The target is a phage tail protein from Enterobacteriaceae.

Target sequence: MNYVYSAKNNVFFPVILLDSYKAAGWDTSDVVPVEESVQVEFTTYKKGKICTPGADGMPAWGDVPIVTPPHGDGDAVSPESLAL

Starting nanobody sequence: QVKLEESGGGLVQAGGSLRLSCAASGSISSLFAMGWFRQAPGKEREFVADIRIDSDKIYYADSVKGRFTIYRDNYKNTVYLQMNSLKPEDTAVYYCNAILRSTRGMYWGQGTQVTVSS

Here is the predicted structure of the unmutated complex.
Amino acid sequence: MNYVYSAKNNVFFPVILLDSYKAAGWDTSDVVPVEESVQVEFTTYKKGKICTPGADGMPAWGDVPIVTPPHGDGDAVSPESLAL
Amino acid sequence: QVKLEESGGGLVQAGGSLRLSCAASGSISSLFAMGWFRQAPGKEREFVADIRIDSDKIYYADSVKGRFTIYRDNYKNTVYLQMNSLKPEDTAVYYCNAILRSTRGMYWGQGTQVTVSS
């Protein structure tokens, strides 16, 4: 499936759904085509990283914001701890 | 692996109401957005409604505004779609959709059939 990336939304839109998102009021004005390998990289889990818009309007890896987990620090994370 | 489980579909007469539910489970840490698409026979899948988890920003397709309400459980990865004043043209398979916060990976449920008879 072909994708476009929106840095404003920080979302990969499937091309076939793009018109439907636009009609619903999502801002799709900044979308750029991305290679499948780029979409796969930034939709695959990477420990301690979060997909974030890069300065060039392409996806980039940022650090997960630090939150206080209920049981201390470490690599273990619950959905509630990351629901910021 | 992220799993989305829809429920609440069925057969209803025009003017009736249904509530769909979608629960996300599996290897998730948090969600960026959850929502609903639908696909009627012979048509492309289309956006219905979505809620951005980080901002509670809500989007609706024009065709459902004022009739459908999306909302979420603040304590669960669960979203609901309250569908009122249903019309035969709302007949479709309704798919739950979720986007992860960390990877922006997009996930789909298997769908639940909604049939609105005249």

All the structures and binding effects that follow are computed predictions, not measurements.

## Position 30

We begin by changing the binder's serine 30 to asparagine, numbering each chain sequentially, and the design underperforms the starting nanobody in silico. Ser30, in CDR1, hydrogen-bonds to the backbone of the target's Leu82. The longer asparagine may not fit that geometry, but this design yields no reliable pose, so we cannot check. The starting nanobody remains the incumbent.

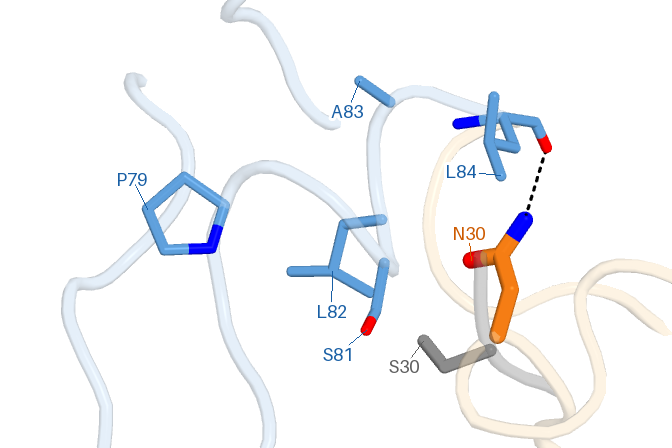
Serine 30 to asparagine, with the old side chain gray, the new one orange, and target residues including Ser81, Leu82 and Ala83 blue. The close-ups each come from a single predicted structure, whose polar contacts are dashed; a bond that most other predictions lack is treated as absent in the text.

## Position 104

Changing arginine 104 to isoleucine makes predicted affinity decrease sharply. This CDR3 arginine lies against the target's Asn10 and Cys51 and hydrogen-bonds to the Asn10 backbone. Isoleucine's short, branched side chain can supply neither the reach nor the bond. That is a plausible cause, although the new complex is too uncertain to inspect. We keep arginine.

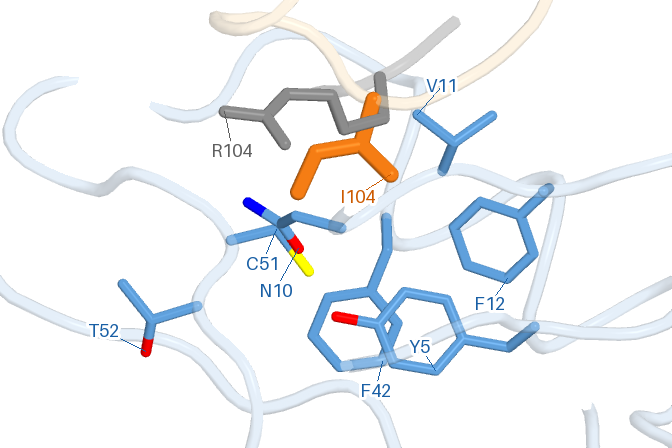
Arginine 104 to isoleucine, among target residues including Asn10, Phe42 and Cys51.

## Position 52

In CDR2, arginine 52 to lysine leaves predicted affinity about the same. Both residues rest on the target's Trp26, and a contact appears between framework Glu44 and the target's Ile16. One long, positively charged side chain seems to serve as well as another beside the indole ring. The incumbent stands.

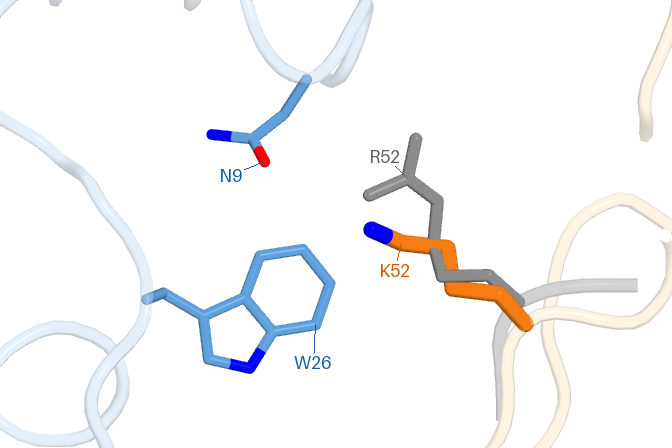
Arginine 52 to lysine, beside the target's Asn9 and Trp26.

## Positions 29 and 105

This design combines serine 29 to phenylalanine with glycine 105 to alanine, and it is superior by the score. In CDR1, Ser29 contacts the target's Leu82, whereas Phe29 only grazes Leu84. In CDR3, alanine turns glycine's glancing contact with the target's Thr43 into proper packing, and the neighbouring binder residue Arg104 gains a main-chain hydrogen bond with the target's Phe42.

The added methyl group might steady the loop, but we cannot divide the credit between the changes. Both go into the new incumbent.

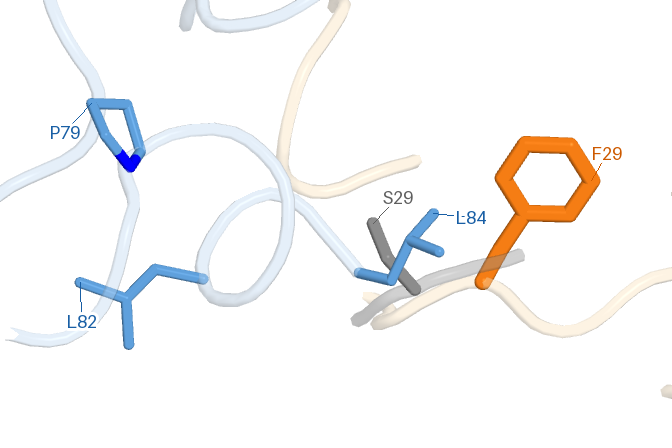
Serine 29 to phenylalanine, with the target's Pro79, Leu82 and Leu84.

## Position 102

With serine 102 to leucine, the nanobody is expected to be a much stronger binder. This CDR3 position keeps its main-chain hydrogen bond with the target's Cys51, and leucine adds packing against Ile50. Burying hydrophobic surface beside an existing backbone bond is a likely source of the gain.

The pose also moves: binder Arg104 reaches the target's Val11, while binder Ile99 and Arg45 lose touch with Val11 and Leu17, respectively. We carry Leu102 forward.

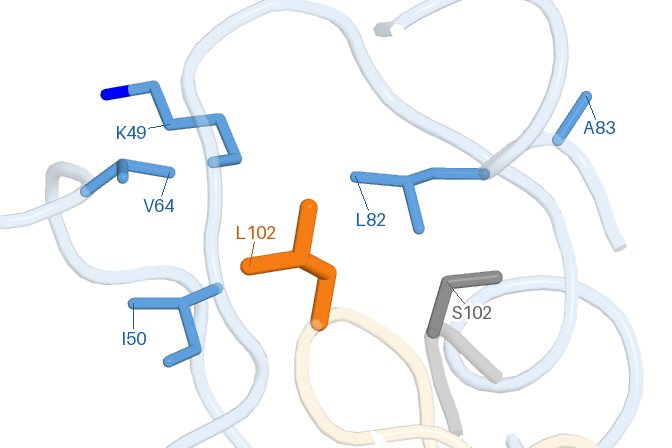
Serine 102 to leucine, near target residues including Lys49, Ile50 and Val64.

## Position 55

Serine 55 to aspartate performs on a par with the incumbent in silico. Neither residue at this CDR2 site holds a lasting contact with the target, which may be why the added charge matters little. The binder shifts, and its Ile99 replaces Arg104 against the target's Val11. Serine stays.

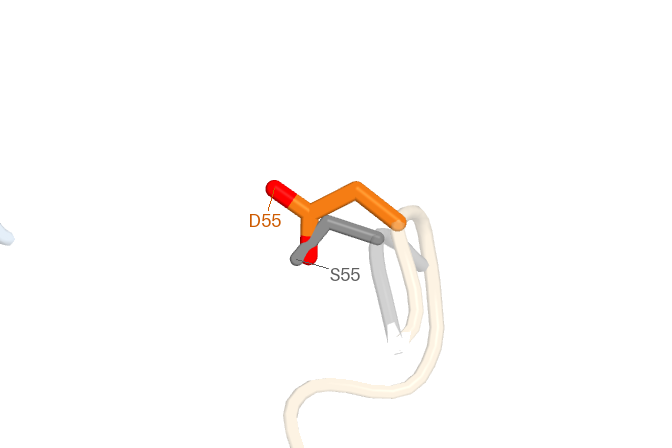
Serine 55 to aspartate, with no target residue near enough to draw.

## Position 105

Next is alanine 105 to tyrosine, which is far inferior by the score. Tyrosine still meets the target's Thr43, but its ring finds no new partner, and binder Arg104 loses contact with the target's Val11. The site probably has too little room for a large side chain, so we retain alanine.

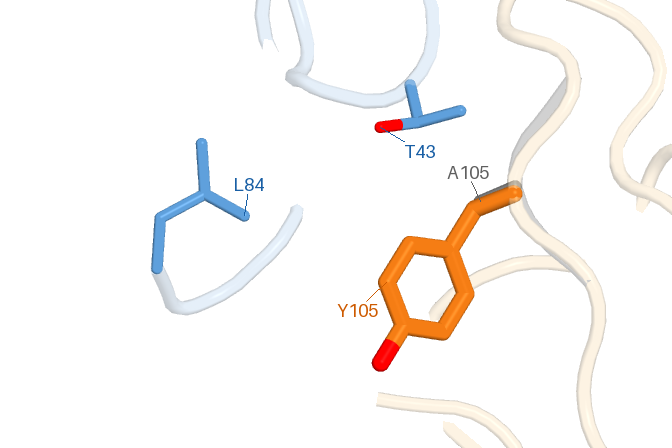
Alanine 105 to tyrosine, with the target's Thr43 and Leu84.

## Position 28

When we change isoleucine 28 to tryptophan in CDR1, predicted affinity is essentially unchanged. Isoleucine has no persistent partner, whereas tryptophan reaches the target's Pro79. In the altered pose, binder Leu102 picks up the target's Glu80, but binder Arg52 leaves the target's Trp26. Gains and losses may cancel, and the change is not kept.

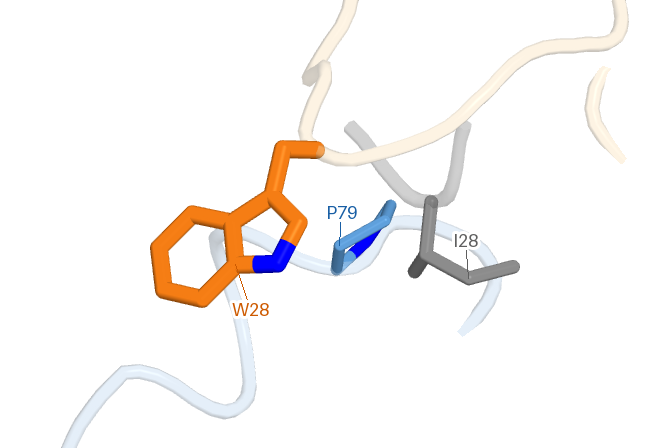
Isoleucine 28 to tryptophan near the target's Pro79, with the old binder superimposed on the new pose.

## Position 104 again

The design changing arginine 104 to leucine is expected to be a weaker binder. The pose adjusts, and leucine retains packing with the target's Asn10, Phe12 and Cys51 while exchanging Val11 for Tyr5. Gone are the hydrogen bonds to the backbones of Asn10 and Phe42. Together with the isoleucine result, this suggests that hydrophobic packing cannot replace arginine's polar anchoring. Arg104 stays.

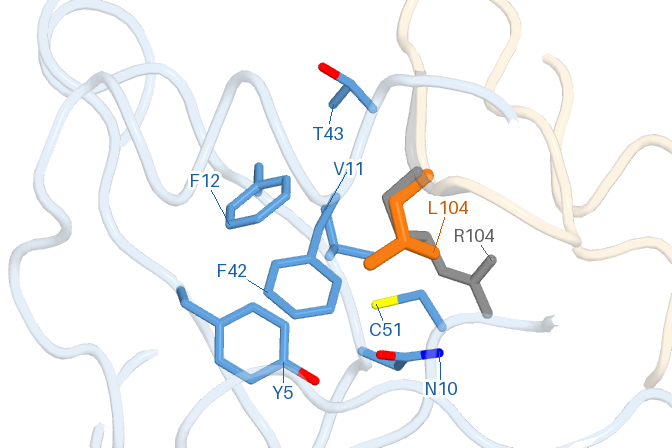
Arginine 104 to leucine, amid target residues including Tyr5, Asn10, Phe12 and Phe42.

## Position 102 again

Predicted affinity decreases when we change leucine 102 to histidine. Histidine preserves the main-chain bond with the target's Cys51 and the contact with Ile50, and even adds Val64. The contacts alone therefore do not explain the loss. Perhaps a polar ring pays more to shed water between these hydrophobic residues. We keep leucine.

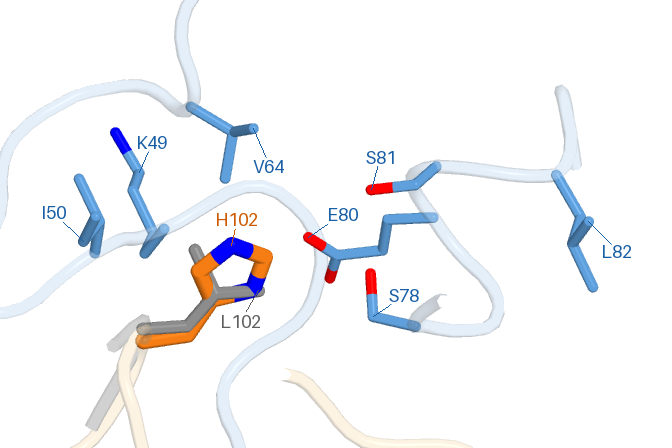
Leucine 102 to histidine, with target residues including Ile50 and Val64.

## Position 52 again

Changing arginine 52 to phenylalanine gives a design that outperforms the incumbent in silico. By this stage, arginine both lies on the target's Trp26 and hydrogen-bonds to the Asn9 backbone. Phenylalanine keeps only the Trp26 contact, and as the binder resettles, its Arg104 parts from the target's Val11.

Since lysine makes little difference here, an aromatic ring may suit the tryptophan better than a flexible, charged chain does. Phe52 joins the incumbent.

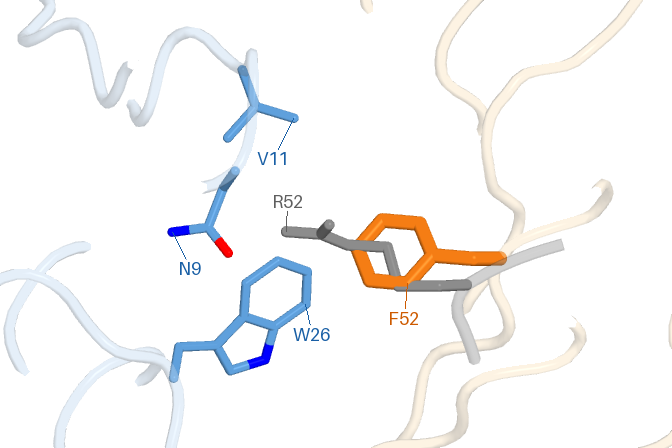
Arginine 52 to phenylalanine, beside the target's Asn9, Val11 and Trp26.

## Position 53

Isoleucine 53 to glycine is inferior by the score. Neither residue consistently touches the target, and binder Phe29 actually gains a contact with the target's Tyr45, so the interface offers no clear explanation. Glycine might loosen CDR2 next to Phe52. The incumbent keeps isoleucine.

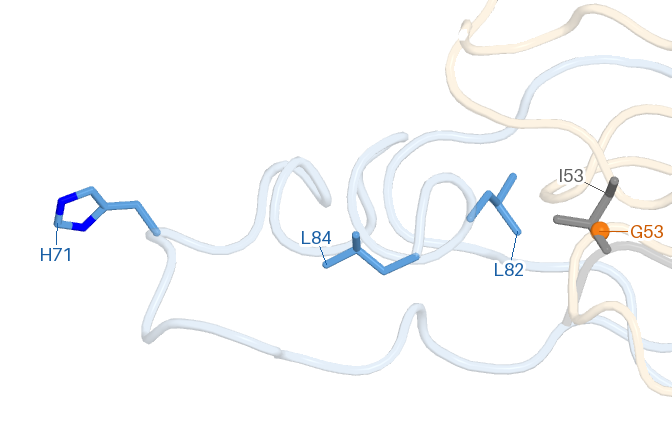
Isoleucine 53 to glycine, with the target's His71, Leu82 and Leu84.

## Positions 26 and 103

Here glycine 26 to methionine comes with threonine 103 to glutamine, and predicted affinity decreases greatly. The binder's position 26, in CDR1, has no stable target contact before or after. In CDR3, glutamine keeps threonine's contacts with the target's Thr43 and Thr44 and extends to Tyr45.

Those contacts do not account for the drop. Losing glycine's flexibility or threonine's compact shape could distort a loop, but neither change is tested alone. Both are discarded.

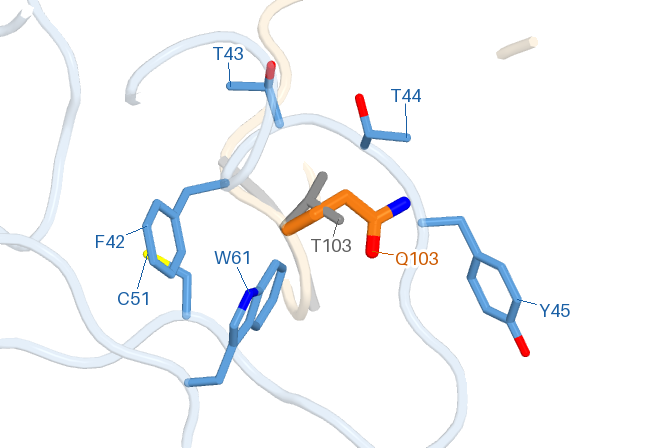
Threonine 103 to glutamine, near target residues including Thr43, Thr44 and Tyr45.

## Position 105 again

With alanine 105 to serine, the design underperforms in silico. Alanine's packing against the target's Thr43 gives way to a hydrogen bond with that residue's backbone. A hydroxyl must give up water to form such a bond, and here the exchange may not pay. Taken with tyrosine, this points to a small, nonpolar side chain, and alanine remains.

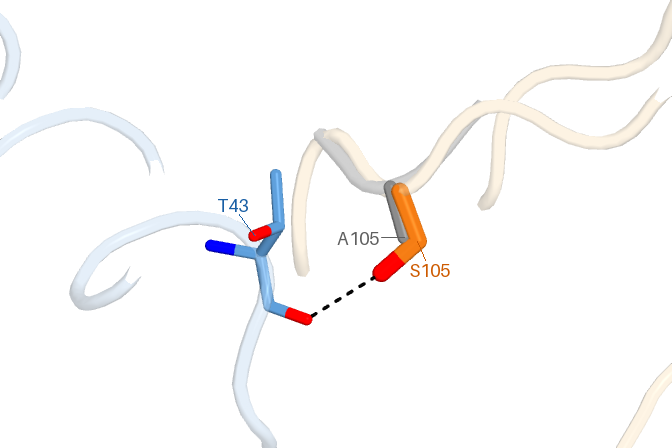
Alanine 105 to serine, next to the target's Thr43.

## Position 50

Changing aspartate 50 to tyrosine in CDR2 is expected to give a weaker binder. Both side chains sit against the target's Trp26, so the contacts leave the cause open. The binder's Phe47, Phe52 and Tyr59 already touch that tryptophan, and another ring may crowd them. Aspartate is retained.

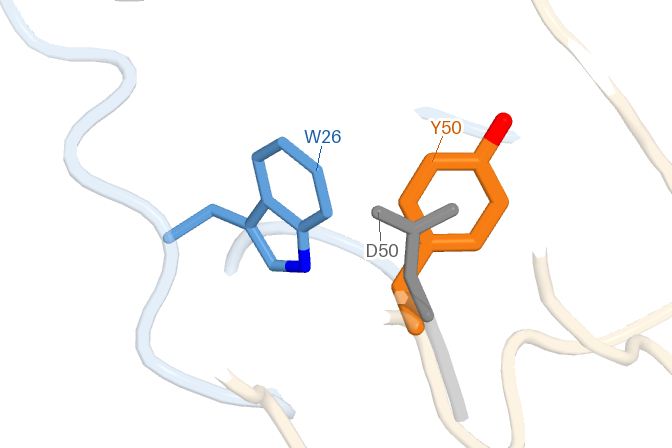
Aspartate 50 to tyrosine, beside the target's Trp26.

## Position 99

Isoleucine 99 to proline underperforms the incumbent by a wide margin in silico. Ile99, at the start of CDR3, leans on the target's Val11. Proline restricts the backbone and removes its amide hydrogen, which could misdirect the loop, though there is no trustworthy pose to confirm this. The change is dropped.

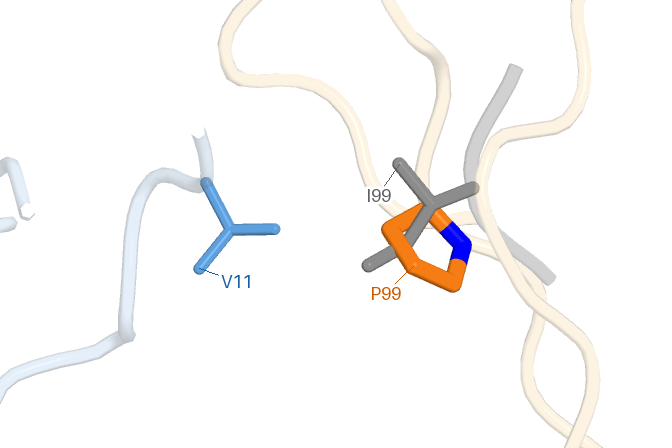
Isoleucine 99 to proline near the target's Val11, with the variant overlaid on the earlier design's pose.

## The best design

The best design changes serine 29 to phenylalanine, arginine 52 to phenylalanine, serine 102 to leucine and glycine 105 to alanine. It is far superior to the starting nanobody by the score, and its interface is predicted with confidence.

Final sequence: QVKLEESGGGLVQAGGSLRLSCAASGSIFSLFAMGWFRQAPGKEREFVADIFIDSDKIYYADSVKGRFTIYRDNYKNTVYLQMNSLKPEDTAVYYCNAILRLTRAMYWGQGTQVTVSS

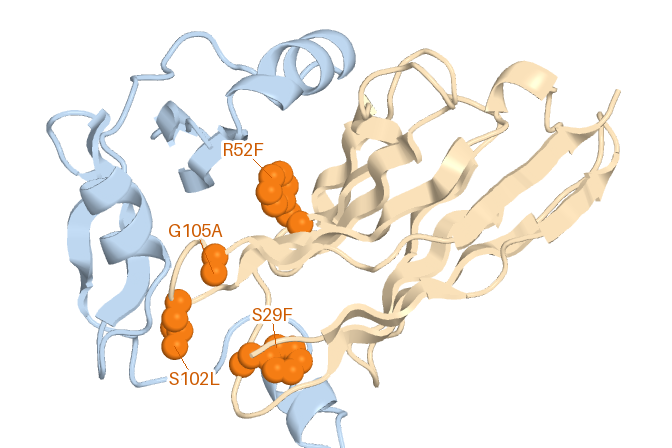
The whole final complex, with the target pale blue, the binder pale orange, and side chains that differ from the start as orange spheres.

So what does this target want? The predictions favor a CDR3 that hydrogen-bonds to the target's backbone and packs closely around those bonds. Binder Arg104 bonds to Asn10 and Phe42, and neither aliphatic replacement matches it. Position 102 bonds to Cys51 and does best with hydrophobic leucine against Ile50 and Val64. Small, nonpolar Ala105 suits the target's Thr43, while the binder's Thr103 covers Thr43 and Thr44 and its Ile99 meets Val11.

Around the target's Trp26, the predictions favor an aromatic residue at binder position 52, alongside Phe47 and Tyr59, with the smaller aspartate left at 50. Framework Phe37, Arg45 and Trp108 cover the target's Leu17, though no change tests them. Binder Phe29 ends up against the target's Ala83, with its own contribution unresolved.

The predictions argue against bulk or a hydroxyl at binder position 105, histidine at 102, tyrosine at 50, asparagine at 30, glycine at 53 and proline at 99. They also show that an added contact need not help: what they seem to favor is a side chain whose size and polarity fit its site while the backbone hydrogen bonds stay intact.